# Designing a minibinder for a bacterial YdhG-like domain-containing protein

Target sequence: MKELDHPLKKEVEVVRRLILGVDPEIREGIKWNAPSFRTTEHFATFNLRAKDRIRLILHFGAKVKATAKEGIEVADPSGLLEWLARDRCLVSFSDKNDVEAKRGALEAVIREWMRWV

Starting binder: HIDLAKIIRENKNLSPAQRALAFELLRKSGSAREAAEAFRAEAEKQGGDGFDQLETDFLIADREIRRRRNQ

Structure prediction before any mutation:
Amino acid sequence: MKELDHPLKKEVEVVRRLILGVDPEIREGIKWNAPSFRTTEHFATFNLRAKDRIRLILHFGAKVKATAKEGIEVADPSGLLEWLARDRCLVSFSDKNDVEAKRGALEAVIREWMRWV
Amino acid sequence: HIDLAKIIRENKNLSPAQRALAFELLRKSGSAREAAEAFRAEAEKQGGDGFDQLETDFLIADREIRRRRNQ
């Protein structure tokens, strides 16, 4: 991964490795000028516009017909996900402690999200 | 307060024509959410990362605007 120009770049690295550790099929790339994660399609991409937090967007590739009609169901007992649209979620981290506190929930949510990719 | 035009100016994945269209869609829209919906339509039509990214950025902005209104 290239050097990031972000105040929370160390925390981004932690989240990046956490995501890659969820499943051996996950590959890293670039989307929206930020680190992104894919299997056949990109499904998780950092949004690093804000400098005081890290945002991760869970999303789908180009084909959204089924998800647009039915919505998706993702188990989220801890309330980690902030739904932006029926097919797009926001996860936020404010600092290192927040990343560690959300580690298990993030792993579970990524695993669930991948079932719909 | 939240500078929506800045989000369009700073997007690195828009051609000059796409950026001009994004500004027009913003001008026609009554909210960040309405603009995001227009950007989604363009992303579906044109592909690429520019309008898809704008949609997401504007959805986040809409949330921030609503959060501040409710405080």
């Amino acid at each position: 991964m290239k050097e990031l120009d972000h105040p929370l770049k160390k925390e981004v690295e932690v989240v990046r490795r956490l995501i890659l550790g969820v499943d051996p099929e996950i590959r890293e790339g670039i989307k929206w000028n930020a680190p992104s994660f894919r299997t056949t399609e990109h499904f998780a991409t950092f949004n690093l516009r804000a400098k005081d937090r890290i945002r991760l967007i869970l999303h789908f590739g180009a084909k959204v017909k089924a998800t647009a009609k039915e919505g998706i169901e993702v188990a989220d007992p801890s309330g980690l996900l902030e739904w932006l649209a029926r097919d797009r979620c926001l996860v936020s981290f404010s600092d290192k402690n927040d990343v560690e506190a959300k580690r298990g929930a993030l792993e579970a949510v990524i695993r669930e999200w991948m079932r719909w990719v | 307060h939240i500078d929506l035009a800045k989000i369009i100016r700073e997007n690195k994945n828009l051609s000059p024509a796409q950026r001009a269209l994004a500004f027009e869609l913003l001008r026609k829209s009554g909210s960040a959410r309405e603009a995001a919906e227009a950007f989604r339509a363009e992303a579906e039509k044109q592909g690429g990362d520019g309008f898809d990214q704008l949609e997401t950025d504007f959805l986040i902005a809409d949330r921030e605007i609503r959060r501040r209104r409710n405080q």

All structures and binding outcomes here are computed predictions, with no experimental measurement behind them.

## K to E at position 6, I to Y at position 60

Problem: How do these changes in the binder's first and fourth helices affect the starting design, our initial incumbent?

Solution: Predicted affinity falls sharply. E6 gives up a faint contact with target R49. Y60 still packs against target R55 and L84, adding a hydrogen bond to R55 and reaching L90, so the contacts leave the loss unexplained.

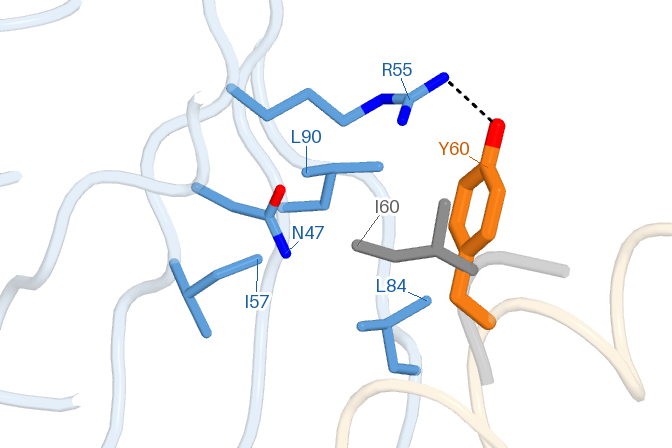
I to Y at position 60 near target R55, L84 and L90, with the old side chain gray, the new one orange and target residues blue. In every panel, a dashed line is a polar contact in that particular model; the discussion ignores those that don't recur across predictions.

## E to Y at position 55, D to T at position 57

Problem: What happens when helix 4 loses two acids?

Solution: Predicted affinity is lower. Y55 hydrogen-bonds to target D87 and lies against R88, but cannot keep the salt bridge to that arginine. T57 drops the hydrogen bond to target N47. Either loss could matter.

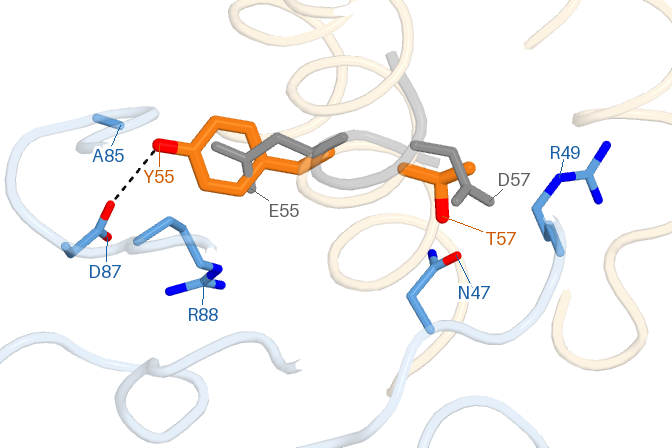
Y replacing E55 and T replacing D57, near target N47, D87 and R88.

## R to M at position 40, T to D at position 56

Problem: What follows when helix 3 loses a positive charge and helix 4 gains an acid?

Solution: The pair is expected to hurt badly. M40 abandons the salt bridge to target D87. D56 forms one with target R88 but stops packing on I57, possibly bringing charge into a spot that prefers none.

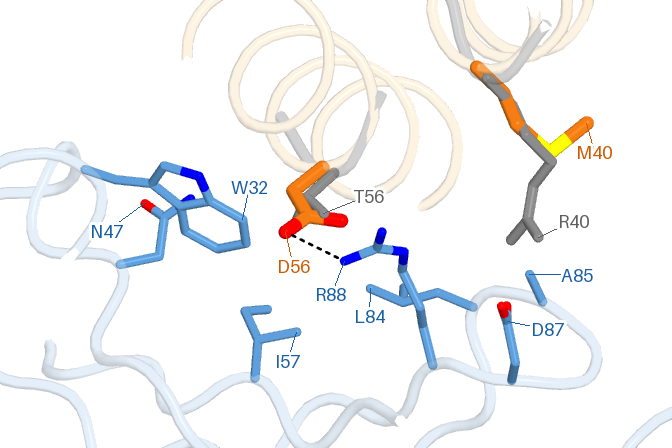
M replacing R40 and D replacing T56, near target I57, D87 and R88.

## D to E at position 57, L to E at position 59

Problem: How do two new glutamates in helix 4 fare?

Solution: Predicted affinity holds about steady, and the incumbent stays. The longer E57 keeps the hydrogen bond to target N47 and adds a salt bridge to R49. E59 packs on target L84 as leucine did.

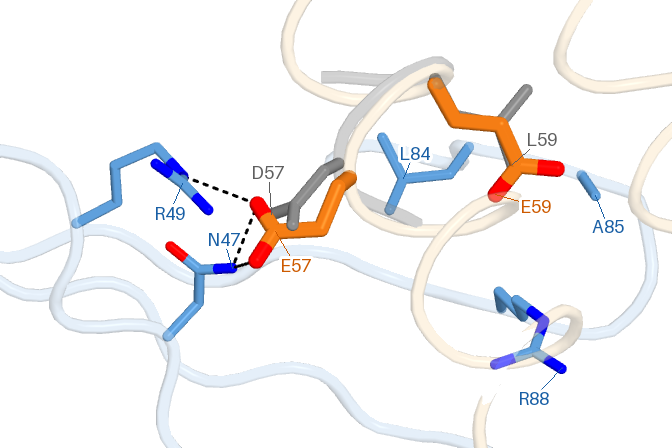
E replacing D57 and L59, near target N47, R49 and L84.

## K to R at position 6, D to E at position 52

Problem: What if helices 1 and 4 each get a larger residue of unchanged charge?

Solution: Predicted affinity rises, and both changes enter the incumbent. E52 keeps the salt bridge to target K31 and trades the one to R88 for a hydrogen bond to W32, perhaps through its longer reach. Binder R33 now bonds to the backbone of target L84. R6 sits near the like-charged target R49, hardly an obvious benefit, but neither change is tested alone.

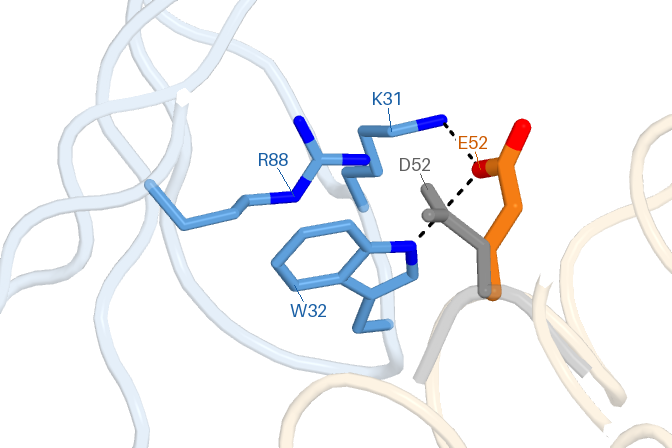
D to E at position 52, near target K31, W32 and R88.

## R to L at position 6, T to E at position 56

Problem: What about leucine in helix 1 with glutamate in helix 4?

Solution: Predicted affinity falls. L6 removes the like-charge pairing with target R49. E56, like aspartate earlier, gains a salt bridge to target R88 while leaving I57, again suggesting that an acid fits poorly here.

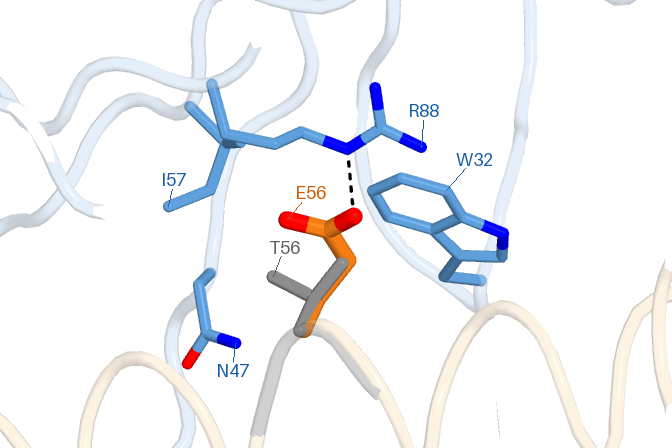
T to E at position 56, near target W32, I57 and R88.

## H to Q at position 1, E to D at position 52

Problem: Does it matter if the binder's first residue changes and aspartate returns to helix 4?

Solution: Predicted affinity is essentially unchanged, so the incumbent remains. Neither H1 nor Q1 has a lasting target contact. D52 keeps target K31, regains R88 and loses the hydrogen bond to W32. Either acid appears workable.

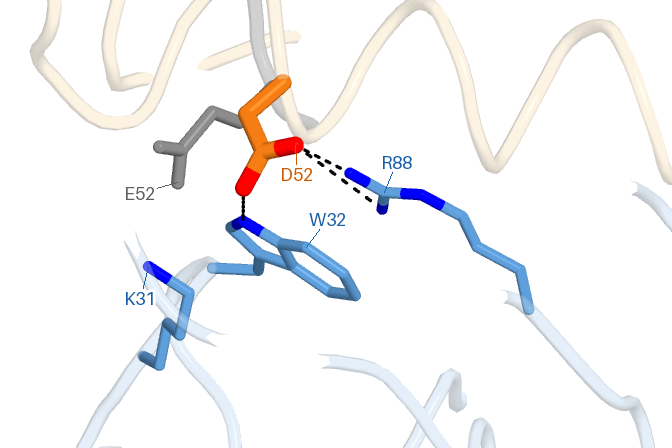
E to D at position 52, near target K31, W32 and R88.

## E to W at position 52, I to V at position 60

Problem: How does helix 4 respond to one larger and one smaller side chain?

Solution: Predicted affinity is lower. W52 packs against target W32 and R88 but forfeits the K31 salt bridge. The incumbent's I60 rests on target N47, R55 and I57, whereas the shorter valine reaches only R55.

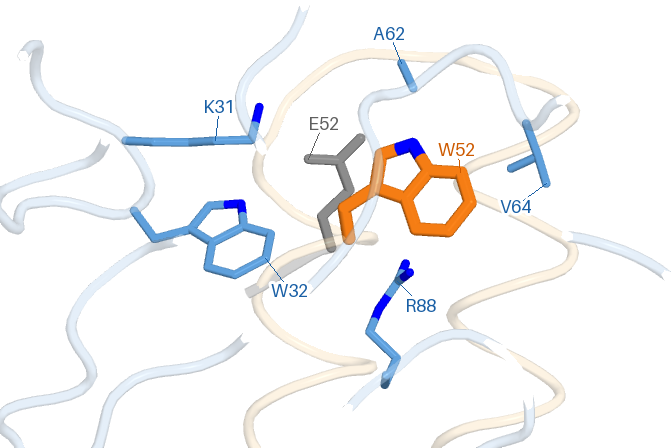
E to W at position 52, near target K31, W32 and R88.

## D to I at position 49, E to W at position 55

Problem: What do two hydrophobic replacements in helix 4 bring?

Solution: They bring a large fall in predicted affinity. I49 only grazes target W32, losing the hydrogen bond to its backbone and the salt bridge to K31. W55 packs on target R88 without pairing with its charge. Nonpolar bulk seems a poor substitute for these acids.

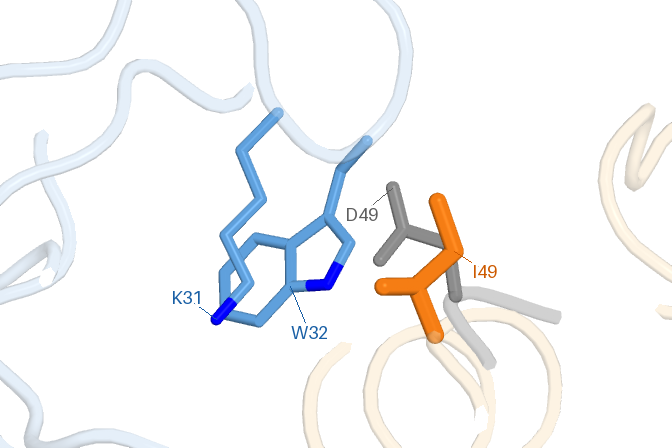
D to I at position 49, near target K31 and W32.

## E to K at position 52, L to F at position 59

Problem: What comes of a charge reversal and an aromatic ring in helix 4?

Solution: Predicted affinity is far lower. K52 still lies against target W32 but loses its hydrogen bond there, and would tend to repel K31, its former partner. F59 retains only a faint contact with target L84.

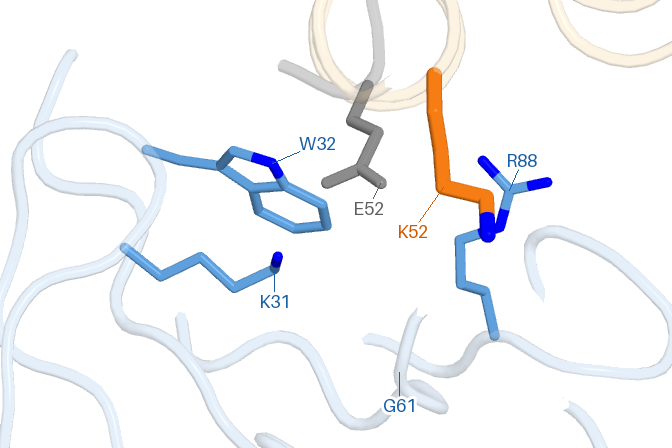
E to K at position 52, near target K31, W32 and R88.

## Q to R at position 53, E to D at position 55

Problem: How does helix 4 fare with an added arginine and a shortened acid?

Solution: These changes are expected to hurt. D55 preserves the salt bridge to target R88. R53 packs on target W32 but loses the hydrogen bond to its backbone, while binder N13 lets go of target N33. A weaker hold on this loop may be responsible.

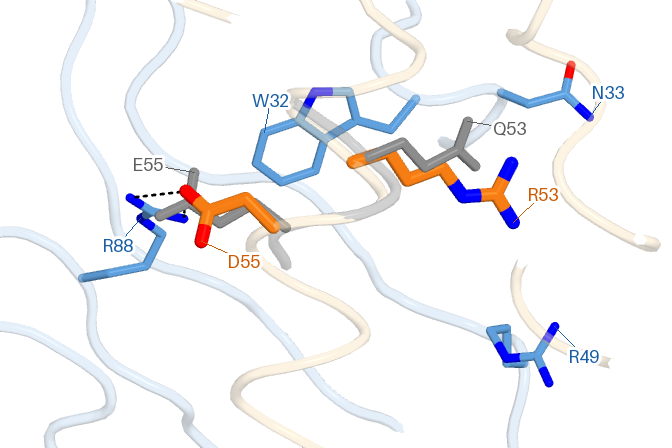
R replacing Q53 and D replacing E55, near target W32, N33 and R88.

## I to Y at position 7, K to E at position 12

Problem: What is the effect of altering helix 1 and the loop after it?

Solution: Predicted affinity falls steeply. Y7 packs on target R49 as isoleucine did, and E12 gains a hydrogen bond to target N33. Binder D49 loses its bond to the target W32 backbone, but the contacts hardly explain so large a drop.

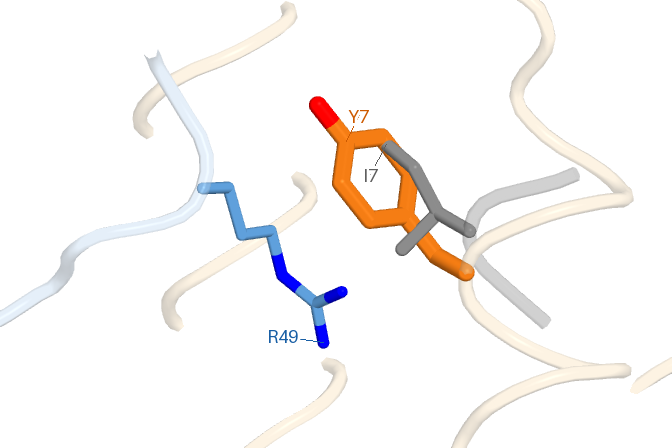
I to Y at position 7, beside target R49.

## R to E at position 40, K to S at position 45

Problem: What happens when helix 3 gives up two basic residues?

Solution: Predicted affinity is lower. E40 pairs with target K69 in place of D87, while position 45 has no stable target contact before or after. The new salt bridge may be a poor replacement for the old.

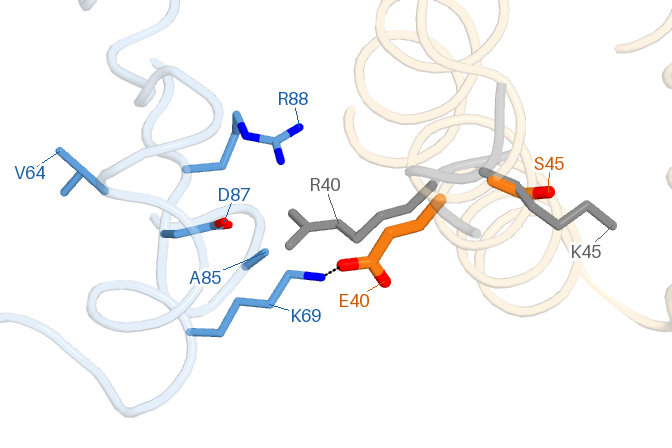
E replacing R40 and S replacing K45, near target K69, D87 and R88.

## E to W at position 52, I to Q at position 60

Problem: How does this tryptophan in helix 4 fare alongside a polar partner?

Solution: Predicted affinity falls a long way. W52 packs on target R88, losing K31 and W32. Q60 hydrogen-bonds to target N47 but leaves R55, and binder helix 1 loses its contacts with target R49. The earlier design with W52 and V60 loses less, suggesting that position 60 prefers nonpolar valine to glutamine.

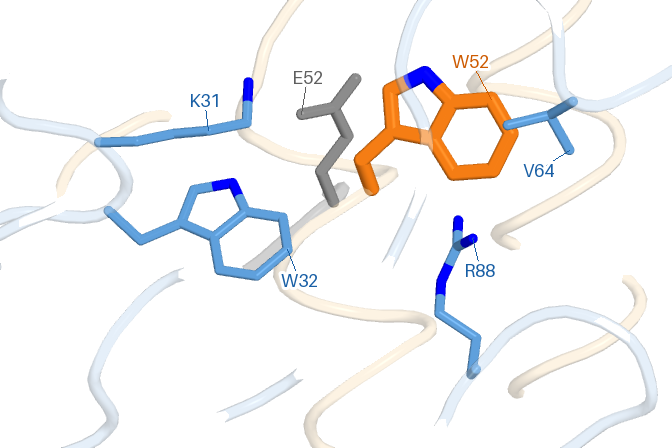
E to W at position 52, near target K31, W32 and R88.

## R to Y at position 33, L to F at position 59

Problem: What do aromatic rings in helices 3 and 4 do?

Solution: They are expected to hurt greatly. Y33 loses arginine's hydrogen bond to the target L84 backbone, while F59 packs on target L84 and A85. Both designs with F59 fare very poorly, hinting that the ring is too bulky, though it never appears alone.

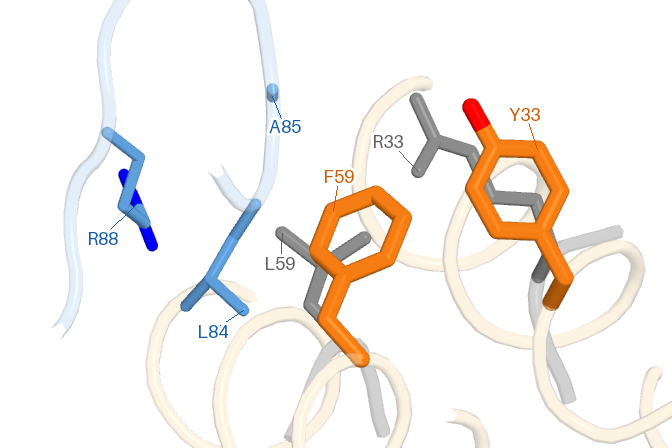
Y replacing R33 and F replacing L59, near target L84 and A85.

## L to E at position 21, R to K at position 40

Problem: What results from an acid in helix 2 and lysine in helix 3?

Solution: Predicted affinity falls. K40 keeps the positive charge but loses target D87, so arginine's reach and forked tip may matter. Position 21 makes no steady target contact either way, although glutamate could disturb the binder's fold.

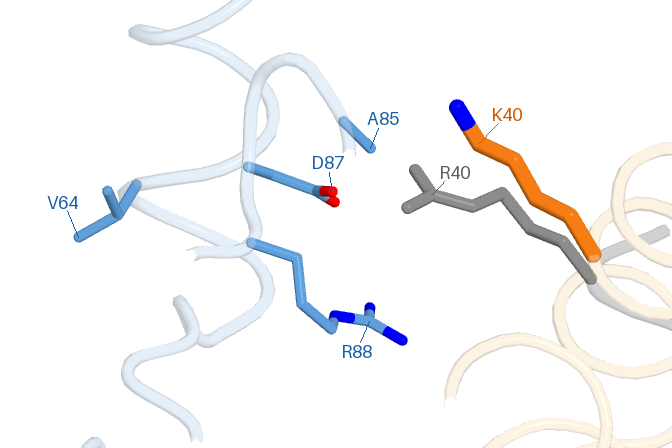
R to K at position 40, near target D87 and R88.

## E to D at position 52, E to Y at position 55

Problem: How do these two earlier changes in helix 4 combine?

Solution: Predicted affinity is lower. D52 pairs with target R88 but leaves K31 and W32. Y55 again exchanges its R88 salt bridge for packing and a hydrogen bond to target D87. Since D52 is tolerated earlier, tyrosine is the likelier cause.

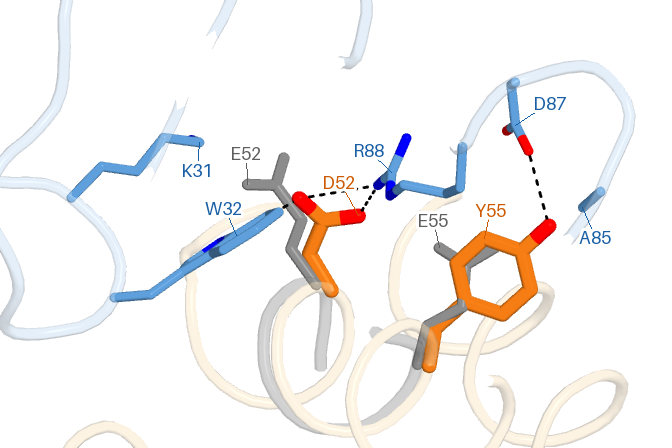
D replacing E52 and Y replacing E55, near target K31, D87 and R88.

## D to E at position 49, T to S at position 56

Problem: What if one helix 4 residue gains a carbon and another loses one?

Solution: Predicted affinity is higher, and the incumbent takes both changes. E49 keeps the hydrogen bond to the target W32 backbone and packs on K31 instead of forming a salt bridge. S56 stays against target W32 but leaves I57, so losing I57 alone is unlikely to explain the acids' results there. Binder L59 gains packing on target R88. The fit may be easier, but neither change can claim the credit alone.

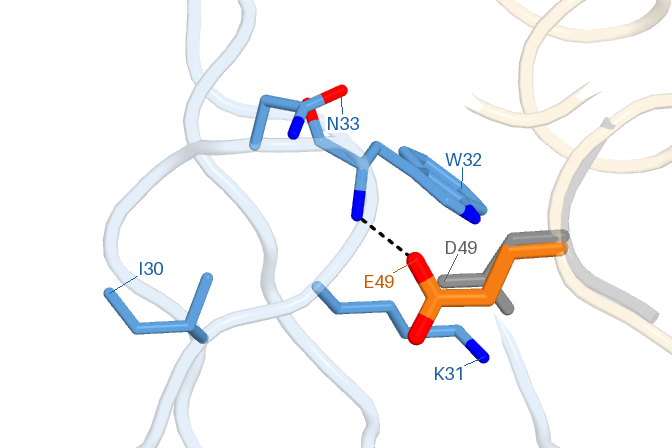
D to E at position 49, near target K31 and W32.

## R to Q at position 40, Q to E at position 53

Problem: What follows from glutamine in helix 3 and glutamate in helix 4?

Solution: Predicted affinity is much lower. Q40 loses target D87 and merely brushes K65 and K69. E53 packs on target W32 but, lacking glutamine's amide, no longer bonds to its backbone. Binder N13 also loses target N33.

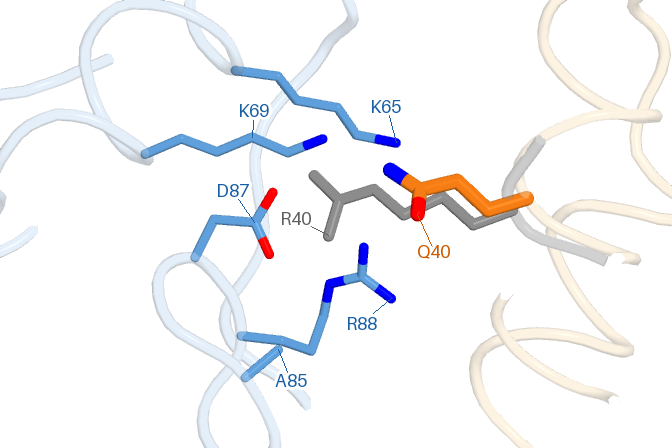
R to Q at position 40, near target K65, K69 and D87.

## What this target wants from a binder

The best design carries R6, E49, E52 and S56. Its predicted affinity is far higher than the starting binder's, and its interface is modelled with confidence.

Final binder: HIDLARIIRENKNLSPAQRALAFELLRKSGSAREAAEAFRAEAEKQGGEGFEQLESDFLIADREIRRRRNQ

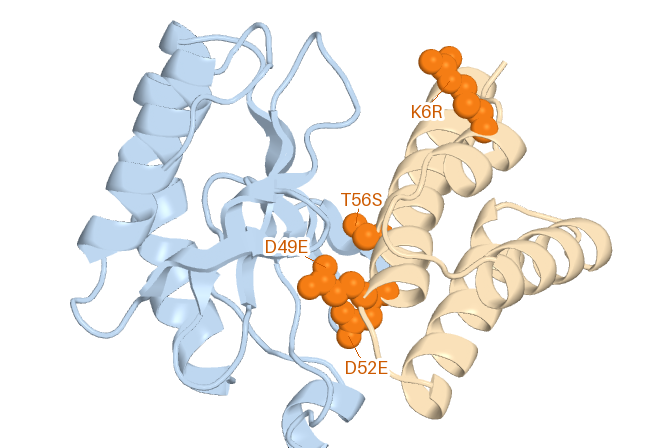
The final complex, with the target pale blue, the binder pale orange and side chains that differ from the start as orange spheres.

Helix 4 carries most of the interface, and because changes come in pairs, each positional preference is an inference. Around target K31 and W32, the predictions favor glutamate at binder position 49, an acid at 52, glutamine at 53 and a small neutral residue at 56. They also favor E55 facing target R88, an acid at 57 bonding to target N47, and I60 packing on target N47, R55 and I57. Binder R63, E64 and R67, never varied, add salt bridges to target E82 and R55.

Outside that helix, the predictions favor keeping R40 paired with target D87, as every design replacing it loses ground. Binder R33 holds the target L84 backbone, I7 and E10 meet target R49, and N13 bonds to target N33.

The predictions argue against aromatic rings at binder positions 7, 33, 52, 55, 59 and 60, acids at 56, and a positive charge at 52. Both gains come from conservative changes that preserve charge.